# Nanobody variants against a bacterial L-rhamnose mutarotase

The target, L-rhamnose mutarotase: MQRVAQIIRLKPEVIQEYKRIHAAVWPGVLEQIHGSGIRNYSIFLREPENLLFAYFEYHGDDLAADMARMADDPTTQEWWKVTDPMQSPLETIAEGEWWAGAEEVFHTD

The starting nanobody, numbered sequentially along its chain: QLQLVESGGGLVQAGGSMRLSCAASRNIELWFMGWHRQAPGKQRELVAKIVNEVPIYADSVKGRFTISRDNTKNTVYLQMNSLKVEDTAVYYCAATKRFVTEPYWGQGTQVTVSS

Predicted starting complex, target first:
Amino acid sequence: MQRVAQIIRLKPEVIQEYKRIHAAVWPGVLEQIHGSGIRNYSIFLREPENLLFAYFEYHGDDLAADMARMADDPTTQEWWKVTDPMQSPLETIAEGEWWAGAEEVFHTD
Amino acid sequence: QLQLVESGGGLVQAGGSMRLSCAASRNIELWFMGWHRQAPGKQRELVAKIVNEVPIYADSVKGRFTISRDNTKNTVYLQMNSLKVEDTAVYYCAATKRFVTEPYWGQGTQVTVSS
């Protein structure tokens, strides 16, 4: 199992809409997340900095392959067409990133 | 799969302008699109890319080059103005899918800037 943490900015004018759509994420998006081996997926918003923090646990065998498969899912793509315009990636994202990855520096059970 | 075909390269005098096009074989709306170049004997380097509709440029081309995209035509453009001899290179279109670090590359188009 791998723990993954990610960061992106949320545009201030869309905060209420972002919260609203995440209270009822499309079933096909949730299916793809679960089918990719992702569990305990949470997104936190810190105002007034308008930073989104995501955390999830990956239980699959090949994270890169599962993420690539998710990127090919048509329902997930339609969801990203809704959410991507709401977000602003950090200037320091690596190749292939939208959300910036973060290093785990502490863990306890 | 995604295929990329560059066009618009050629010979141009220093100070001149040129527009490169990159036609994609499918919809590129969610793709991270960019232009790279490789001069003889040098490593391929980033010229420009679009992230969240915001262009990012290498320092050597800022103010002279403009990247743009037309998702309805599945095409990315590089407008190159005030060209210099050091801009001489093969220019490659690149497309990166989210979560995938290996880009798809075009076959390249030669740009030669003569003094």
């Amino acid at each position: 199992m791998q723990r993954v943490a990610q960061i992106i900015r949320l545009k201030p004018e869309v905060i209420q809409e972002y919260k609203r759509i995440h209270a009822a994420v499309w079933p096909g998006v949730l299916e793809q997340i679960h089918g990719s081996g992702i569990r305990n997926y949470s997104i936190f918003l810190r105002e007034p900095e308008n930073l989104l923090f995501a955390y999830f646990e990956y239980h699959g065998d090949d994270l890169a392959a599962d993420m690539a498969r998710m990127a090919d899912d048509p329902t997930t793509q339609e969801w990203w067409k809704v959410t991507d315009p709401m977000q602003s990636p950090l200037e320091t994202i690596a190749e292939g990133e939208w959300w910036a990855g973060a290093e785990e520096v502490f863990h306890t059970d | 799969q995604l295929q990329l075909v560059e066009s618009g390269g050629g010979l141009v005098q220093a100070g001149g302008s040129m527009r490169l096009s990159c036609a994609a074989s499918r919809n590129i709306e969610l793709w991270f699109m960019g232009w790279h170049r490789q001069a003889p004997g040098k490593q391929r380097e980033l010229v420009a890319k679009i992230v969240n509709e915001v262009p990012i440029y290498a320092d050597s081309v800022k103010g002279r080059f403009t990247i743009s995209r037309d998702n309805t035509k599945n095409t990315v453009y590089l407008q190159m103005n005030s060209l210099k001899v050091e801009d001489t290179a093969v220019y490659y279109c690149a497309a990166t899918k989210r979560f995938v670090t290996e880009p798809y590359w075009g076959q390249g188009t030669q740009v030669t800037v003569s003094s």

All structures and outcomes here were computed predictions, and none was tested in an experiment.

## Phe99→Pro

In the starting design, the first parent, Phe99 of the CDR3 loop rested against the target's Met67 and Trp80 and shared a backbone hydrogen bond with its Gly96. With Phe99→Pro on the binder, predicted binding fell far below the parent's.

No reliable pose emerged. Proline lacks both an aromatic ring and a backbone NH, and it restricts the loop's shape, so any of these could have contributed.

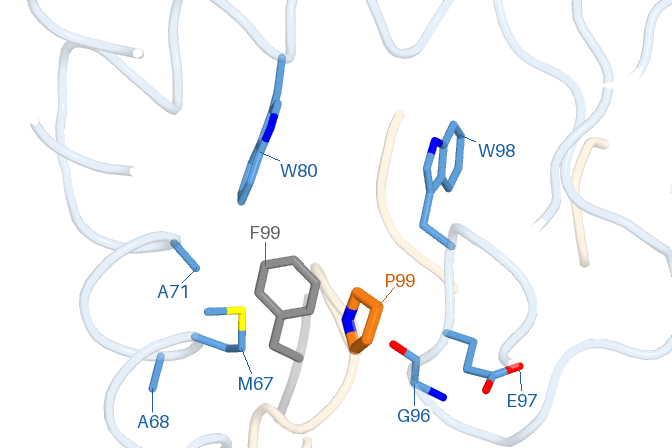
Phe99→Pro, with the old side chain in gray, the new one in orange, and target residues including Met67, Trp80 and Gly96 in blue. The close-ups each come from a single predicted structure, whose polar contacts are dashed; the description keeps to bonds found in a majority of the models.

## Val51→Thr

Val51→Thr changed a CDR2 residue that touched the target's Pro89 and Ile93. Relative to the parent, modelled affinity was about the same.

Threonine only grazed target Trp98, and binder Asn52 lost its hydrogen bond to the backbone of target Gln87. Those original contacts apparently contributed little. The parent was retained.

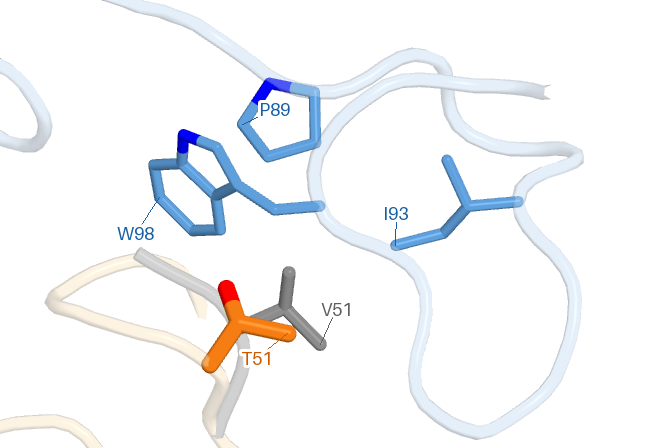
Val51→Thr beside the target's Pro89, Ile93 and Trp98.

## Thr96→Tyr

Thr96 in CDR3 lay against the target's Glu95 and hydrogen-bonded to it. With Thr96→Tyr, predicted binding went down.

Tyrosine still touched Glu95 but made no hydrogen bond to it, and the bond from binder Asn52 to target Gln87 also disappeared. The much longer side chain probably put its hydroxyl out of position.

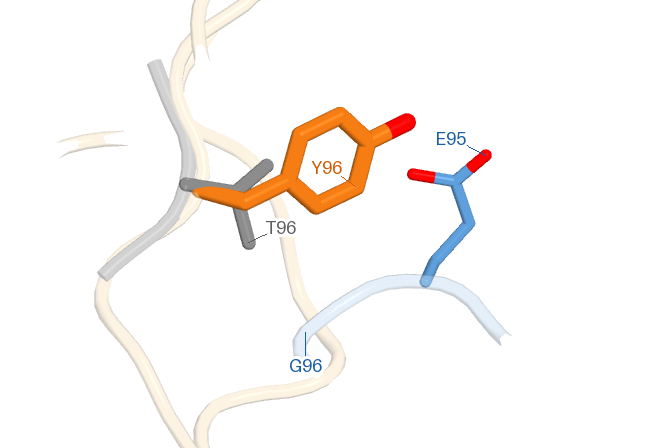
Thr96→Tyr with the target's Glu95 and Gly96.

## Lys97→Asn + Arg98→Tyr

In CDR3, Lys97 touched the target's Ala71 and formed a salt bridge with its Asp72, while Arg98 lay against the target's Trp80 and Trp98 and paired with its Asp84. Carrying Lys97→Asn + Arg98→Tyr, the modelled complex appeared far less stable than the parent.

The binder could not be placed with confidence. Removing positive charges that faced aspartates was a plausible cause, though this variant could not separate the two replacements.

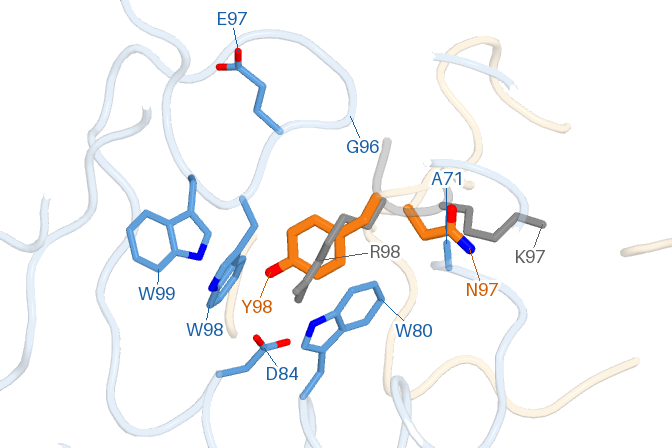
Lys97→Asn + Arg98→Tyr laid onto the parent's pose, near the target's Ala71, Trp80, Asp84 and Trp98.

## Arg98→Lys

Arg98→Lys kept a positive charge where the binder met the target's Trp80, Trp98 and Asp84. Computed binding was down against the parent.

Lysine preserved the salt bridge and touched both tryptophans, while binder Thr96 shifted its packing from target Glu95 to Gly96. The contacts did not clearly explain the loss. Arginine's flat guanidinium group may suit aromatic rings and a carboxylate better than lysine's compact amine does.

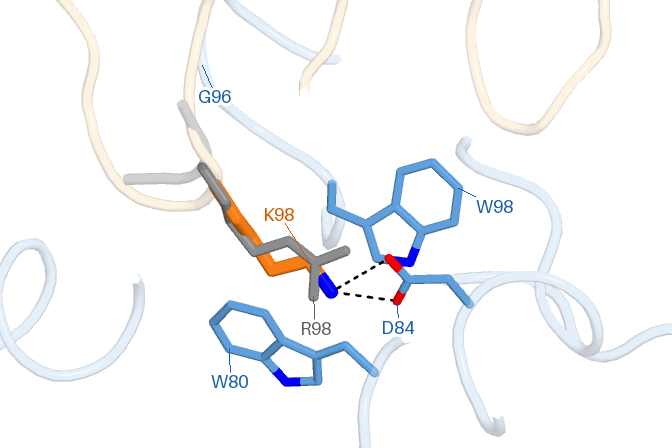
Arg98→Lys among the target's Trp80, Asp84, Gly96 and Trp98.

## Arg98→Gly

Arg98→Gly changed the same binder residue, the partner of target Trp80, Trp98 and Asp84. Relative to the parent, expected affinity was sharply lowered.

The prediction gave no dependable arrangement of the two proteins. Glycine offers neither charge nor side-chain packing, and it may also have loosened CDR3.

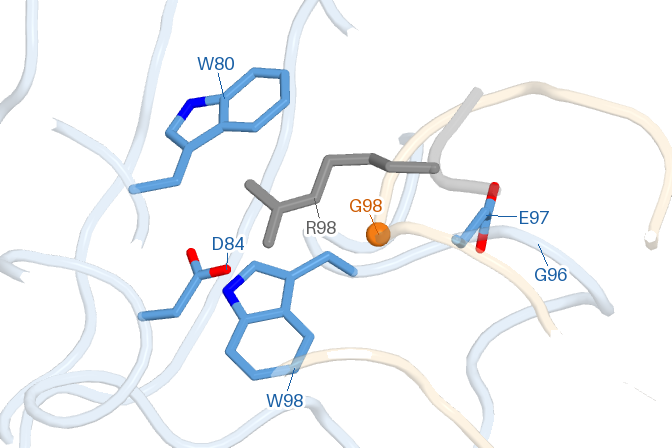
Arg98→Gly with target residues including Trp80, Asp84 and Trp98.

## Val51→Pro

The parent's Val51 sat against Pro89 and Ile93 in a target loop. With Val51→Pro, predicted binding went up, and this variant became the parent.

Proline touched target Ile93 and Trp98. Binder Lys49 gained a hydrogen bond to the Ile93 backbone, and binder Val54 and Phe99 reached the target's Pro89 and Met70, respectively, although Asn52 lost its bond to target Gln87. Proline's rigid ring may have held CDR2 in a shape that fitted the target loop more closely.

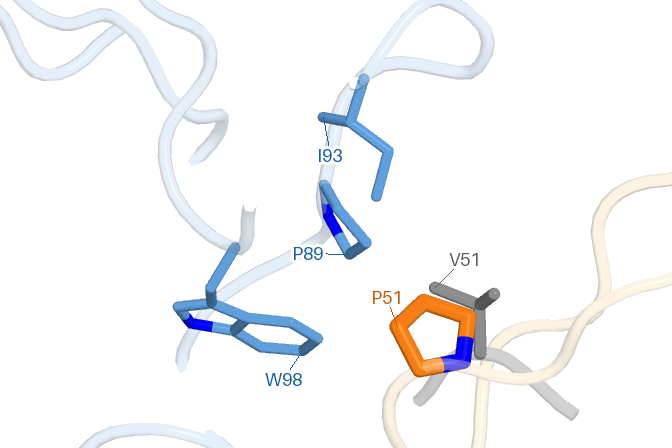
Val51→Pro beside the target's Pro89, Ile93 and Trp98.

## Arg98→Ile

In the new parent, Arg98 still engaged the target's Trp80, Trp98 and Asp84. Carrying Arg98→Ile, the complex was predicted to be far less stable.

There was no trustworthy pose to inspect. Isoleucine is hydrophobic but short, branched and neutral, which suggested that nonpolar bulk could not stand in for arginine's reach and charge.

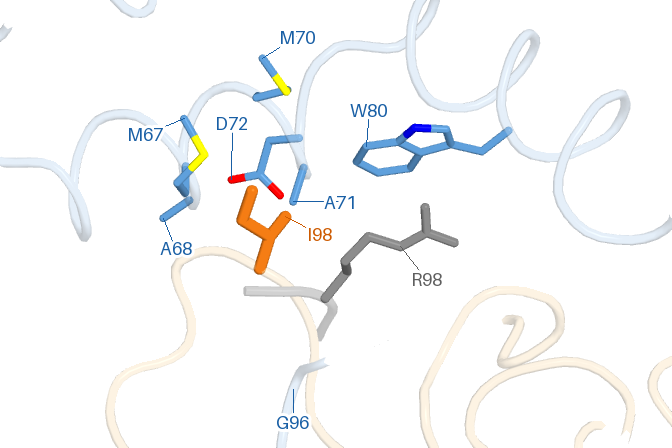
Arg98→Ile laid onto the parent's pose, with target residues including Met67, Met70 and Trp80.

## Leu30→Glu + Val100→Ser

Leu30 in CDR1 touched the target's Gln77 and Lys81, while Val100 in CDR3 only brushed its Ala68, Glu95 and Gly96. With Leu30→Glu + Val100→Ser on the binder, predicted binding was roughly flat, and neither replacement was kept.

Glu30 touched Gln77, and Ser100 skimmed Glu95 and Gly96. Elsewhere, gains such as a salt bridge from binder Lys62 to target Glu91 may have offset lost packing at binder Glu29, Phe32 and Pro51.

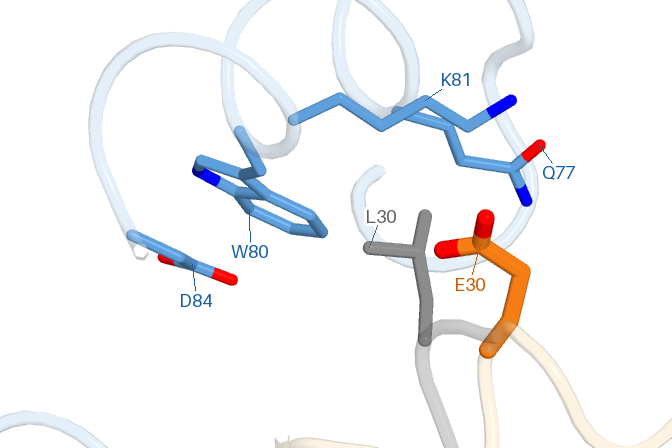
Leu30→Glu near the target's Gln77, Trp80, Lys81 and Asp84.

## Pro103→Gly

Pro103→Gly altered a CDR3 residue in glancing contact with the target's Glu95. Modelled affinity was neither clearly raised nor lowered, so the parent stayed.

Glycine made no lasting contact with the target, and binder Lys62 again paired with target Glu91. The proline ring seemed to contribute little here.

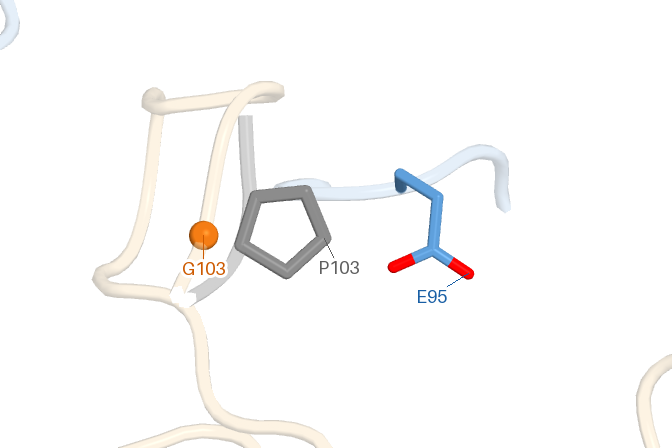
Pro103→Gly with the target's Glu95.

## Val100→Arg

Binder Val100 lay just within reach of the target's Ala68, Glu95 and Gly96. With Val100→Arg, predicted binding stayed about level, and the replacement was not carried forward.

Arginine formed a salt bridge with target Asp72, while binder Phe99 lost contact with target Met70. These effects may have cancelled, or the bridge may have been worth little, as is common when water competes for surface charges.

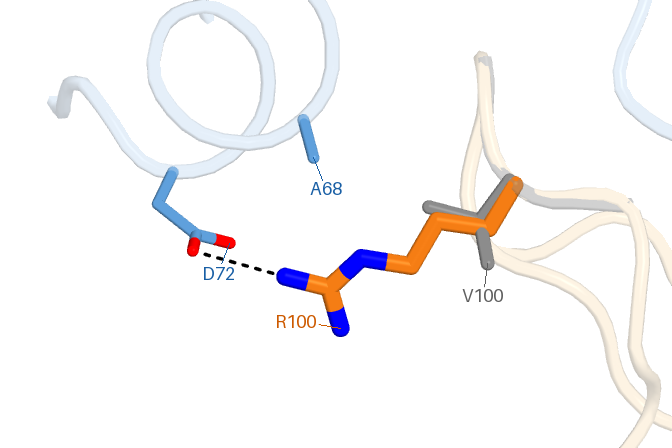
Val100→Arg near the target's Ala68 and Asp72.

## Val54→Trp + Pro103→Phe

Val54 in CDR2 rested on the target's Pro89, and Pro103 in CDR3 grazed its Glu95. Carrying Val54→Trp + Pro103→Phe, the modelled complex appeared more stable than the parent, and both replacements were carried forward.

Trp54 covered target Ser88 and Pro89, and Phe103 settled against Glu95. Binder Lys49 gained a salt bridge to Glu95 as binder Thr96 lost its hydrogen bond there, and binder Asn52 now touched and hydrogen-bonded to target Asp84. The larger rings probably buried more surface, but neither could be credited alone.

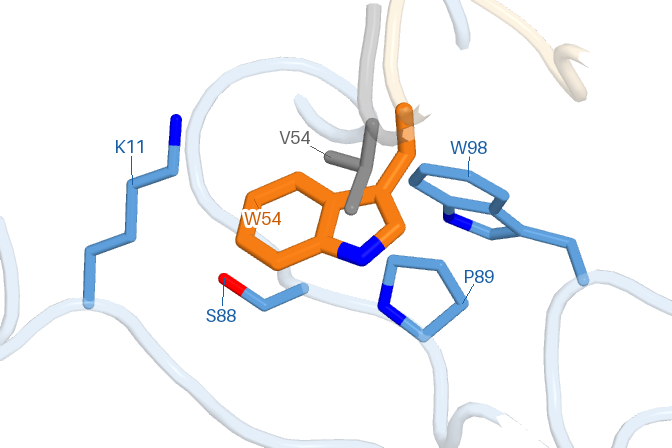
Val54→Trp with the target's Lys11, Ser88, Pro89 and Trp98.

## Pro51→Ile

The parent's Pro51 touched the target's Ile93 and Trp98. With Pro51→Ile on the binder, computed binding dropped.

Isoleucine reached the same residues, but binder Lys49 lost its hydrogen bond to the Ile93 backbone. That bond had arrived with proline, supporting the idea that position 51 acted through the shape of CDR2.

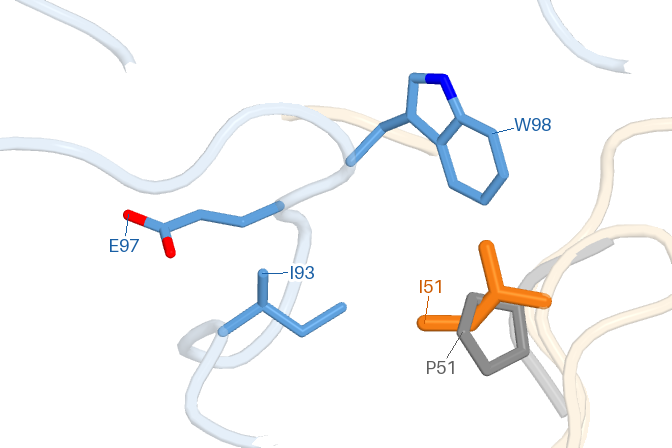
Pro51→Ile beside the target's Ile93, Glu97 and Trp98.

## Leu30→Asn + Phe99→Tyr

Binder Leu30 touched the target's Gln77 and Lys81, while binder Phe99 lay against its Met67, Met70 and Trp80 and bonded to its Gly96 backbone. Leu30→Asn + Phe99→Tyr left expected affinity about unchanged, and the parent was retained.

Asn30 hydrogen-bonded to Gln77, and Tyr99 kept the old contacts except Met70. Binder Trp54 gained some packing, while Glu29, Phe32 and Pro51 lost some. Preserving the ring and backbone bond at position 99 probably made the pair tolerable.

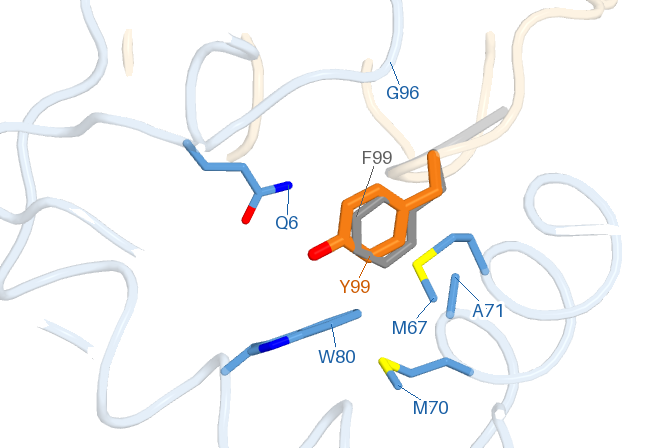
Phe99→Tyr with target residues including Met67, Met70, Trp80 and Gly96.

## Arg98→Leu + Phe99→Trp

Binder Arg98 met the target's Trp80, Trp98 and Asp84, and neighbouring Phe99 met its Met67, Met70, Trp80 and Gly96. With Arg98→Leu + Phe99→Trp, predicted binding fell steeply.

The binder's placement became uncertain. Given the earlier variants, losing arginine could have been enough, so the effect of tryptophan remained unknown.

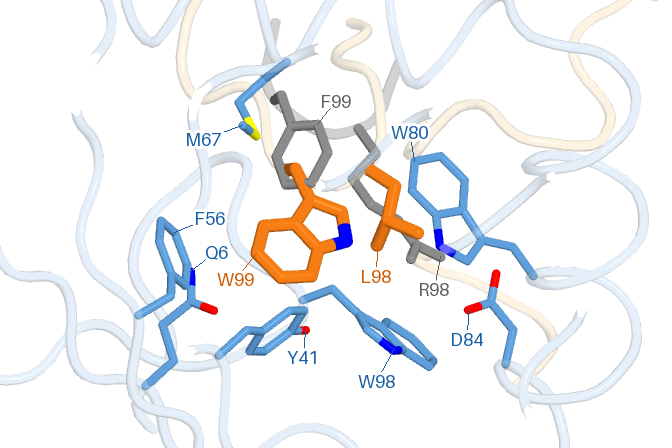
Arg98→Leu + Phe99→Trp with target residues including Met67, Trp80, Asp84 and Trp98.

## Ile56→Val + Arg98→Gly

Ile56 in CDR2 touched the target's Glu91 and Ile93, while binder Arg98 engaged its Trp80, Trp98 and Asp84. Carrying Ile56→Val + Arg98→Gly, the computed complex appeared far less stable than the parent.

No convincing pose was found. Arg98→Gly alone had done the same in the starting design, making it the likely cause. The contacts gained since then apparently could not compensate.

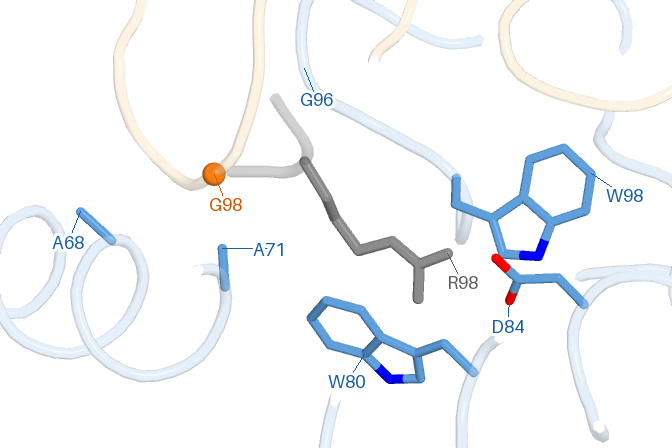
Arg98→Gly laid onto the parent's pose, near the target's Trp80, Asp84 and Trp98.

## Asn52→Arg

Asn52 in CDR2 touched the target's Trp98 and Asp84 and hydrogen-bonded to the latter. With Asn52→Arg on the binder, predicted binding rose above the parent's, and the replacement was kept.

Arginine retained both partners and formed a salt bridge with Asp84, while binder Trp54 gained contact with target Trp98. An acid next to an aromatic ring probably suited arginine here much as it did at binder position 98.

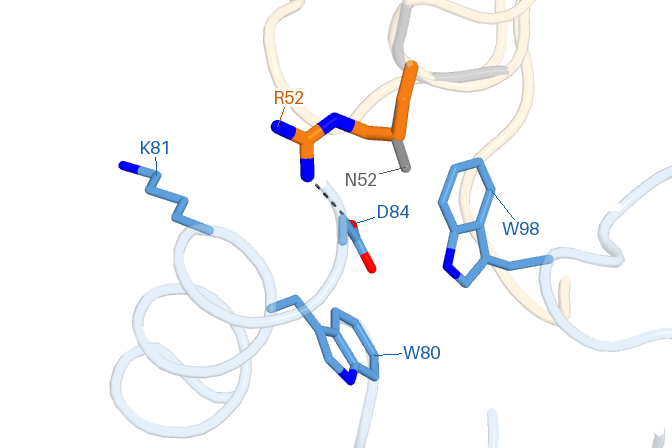
Asn52→Arg with the target's Trp80, Lys81, Asp84 and Trp98.

## Val51→Pro + Asn52→Arg + Val54→Trp + Pro103→Phe

The best design of the series carried these four replacements. It was predicted to bind far better than the starting nanobody, and its interface was modelled with confidence.

Its sequence: QLQLVESGGGLVQAGGSMRLSCAASRNIELWFMGWHRQAPGKQRELVAKIPREWPIYADSVKGRFTISRDNTKNTVYLQMNSLKVEDTAVYYCAATKRFVTEFYWGQGTQVTVSS

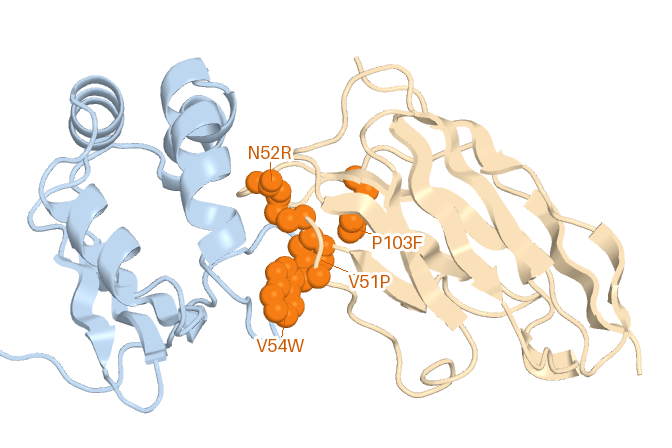
The whole final complex, with the target in pale blue, the binder in pale orange, and side chains that differ from the start as orange spheres.

## What this target wants from a binder

Above all, the predictions favored arginine at binder position 98, lying against the target's Trp80 and Trp98 and pairing with its Asp84. Even lysine fell short. Beside it, they favored a ring at position 99 against target Met67 and Trp80, with a backbone able to bond to Gly96. Phenylalanine served, and tyrosine was tolerated in a paired replacement.

In CDR2, the predictions favored proline at 51, probably for loop shape, and arginine at 52 as another partner for target Asp84. Binder Trp54 and Phe103 were favored together, resting on the target loop at Ser88, Pro89 and Glu95. Binder positions 30 and 100 accepted polar side chains with little predicted effect.

The changes to avoid, by these predictions, were any replacement of binder Arg98, proline at 99, tyrosine at 96, and isoleucine in place of Pro51. An added salt bridge was no guarantee of improvement: new ones to target Asp72 and Glu91 came with no clear predicted gain, whereas arginine was favored where it could meet both Asp84 and a tryptophan ring.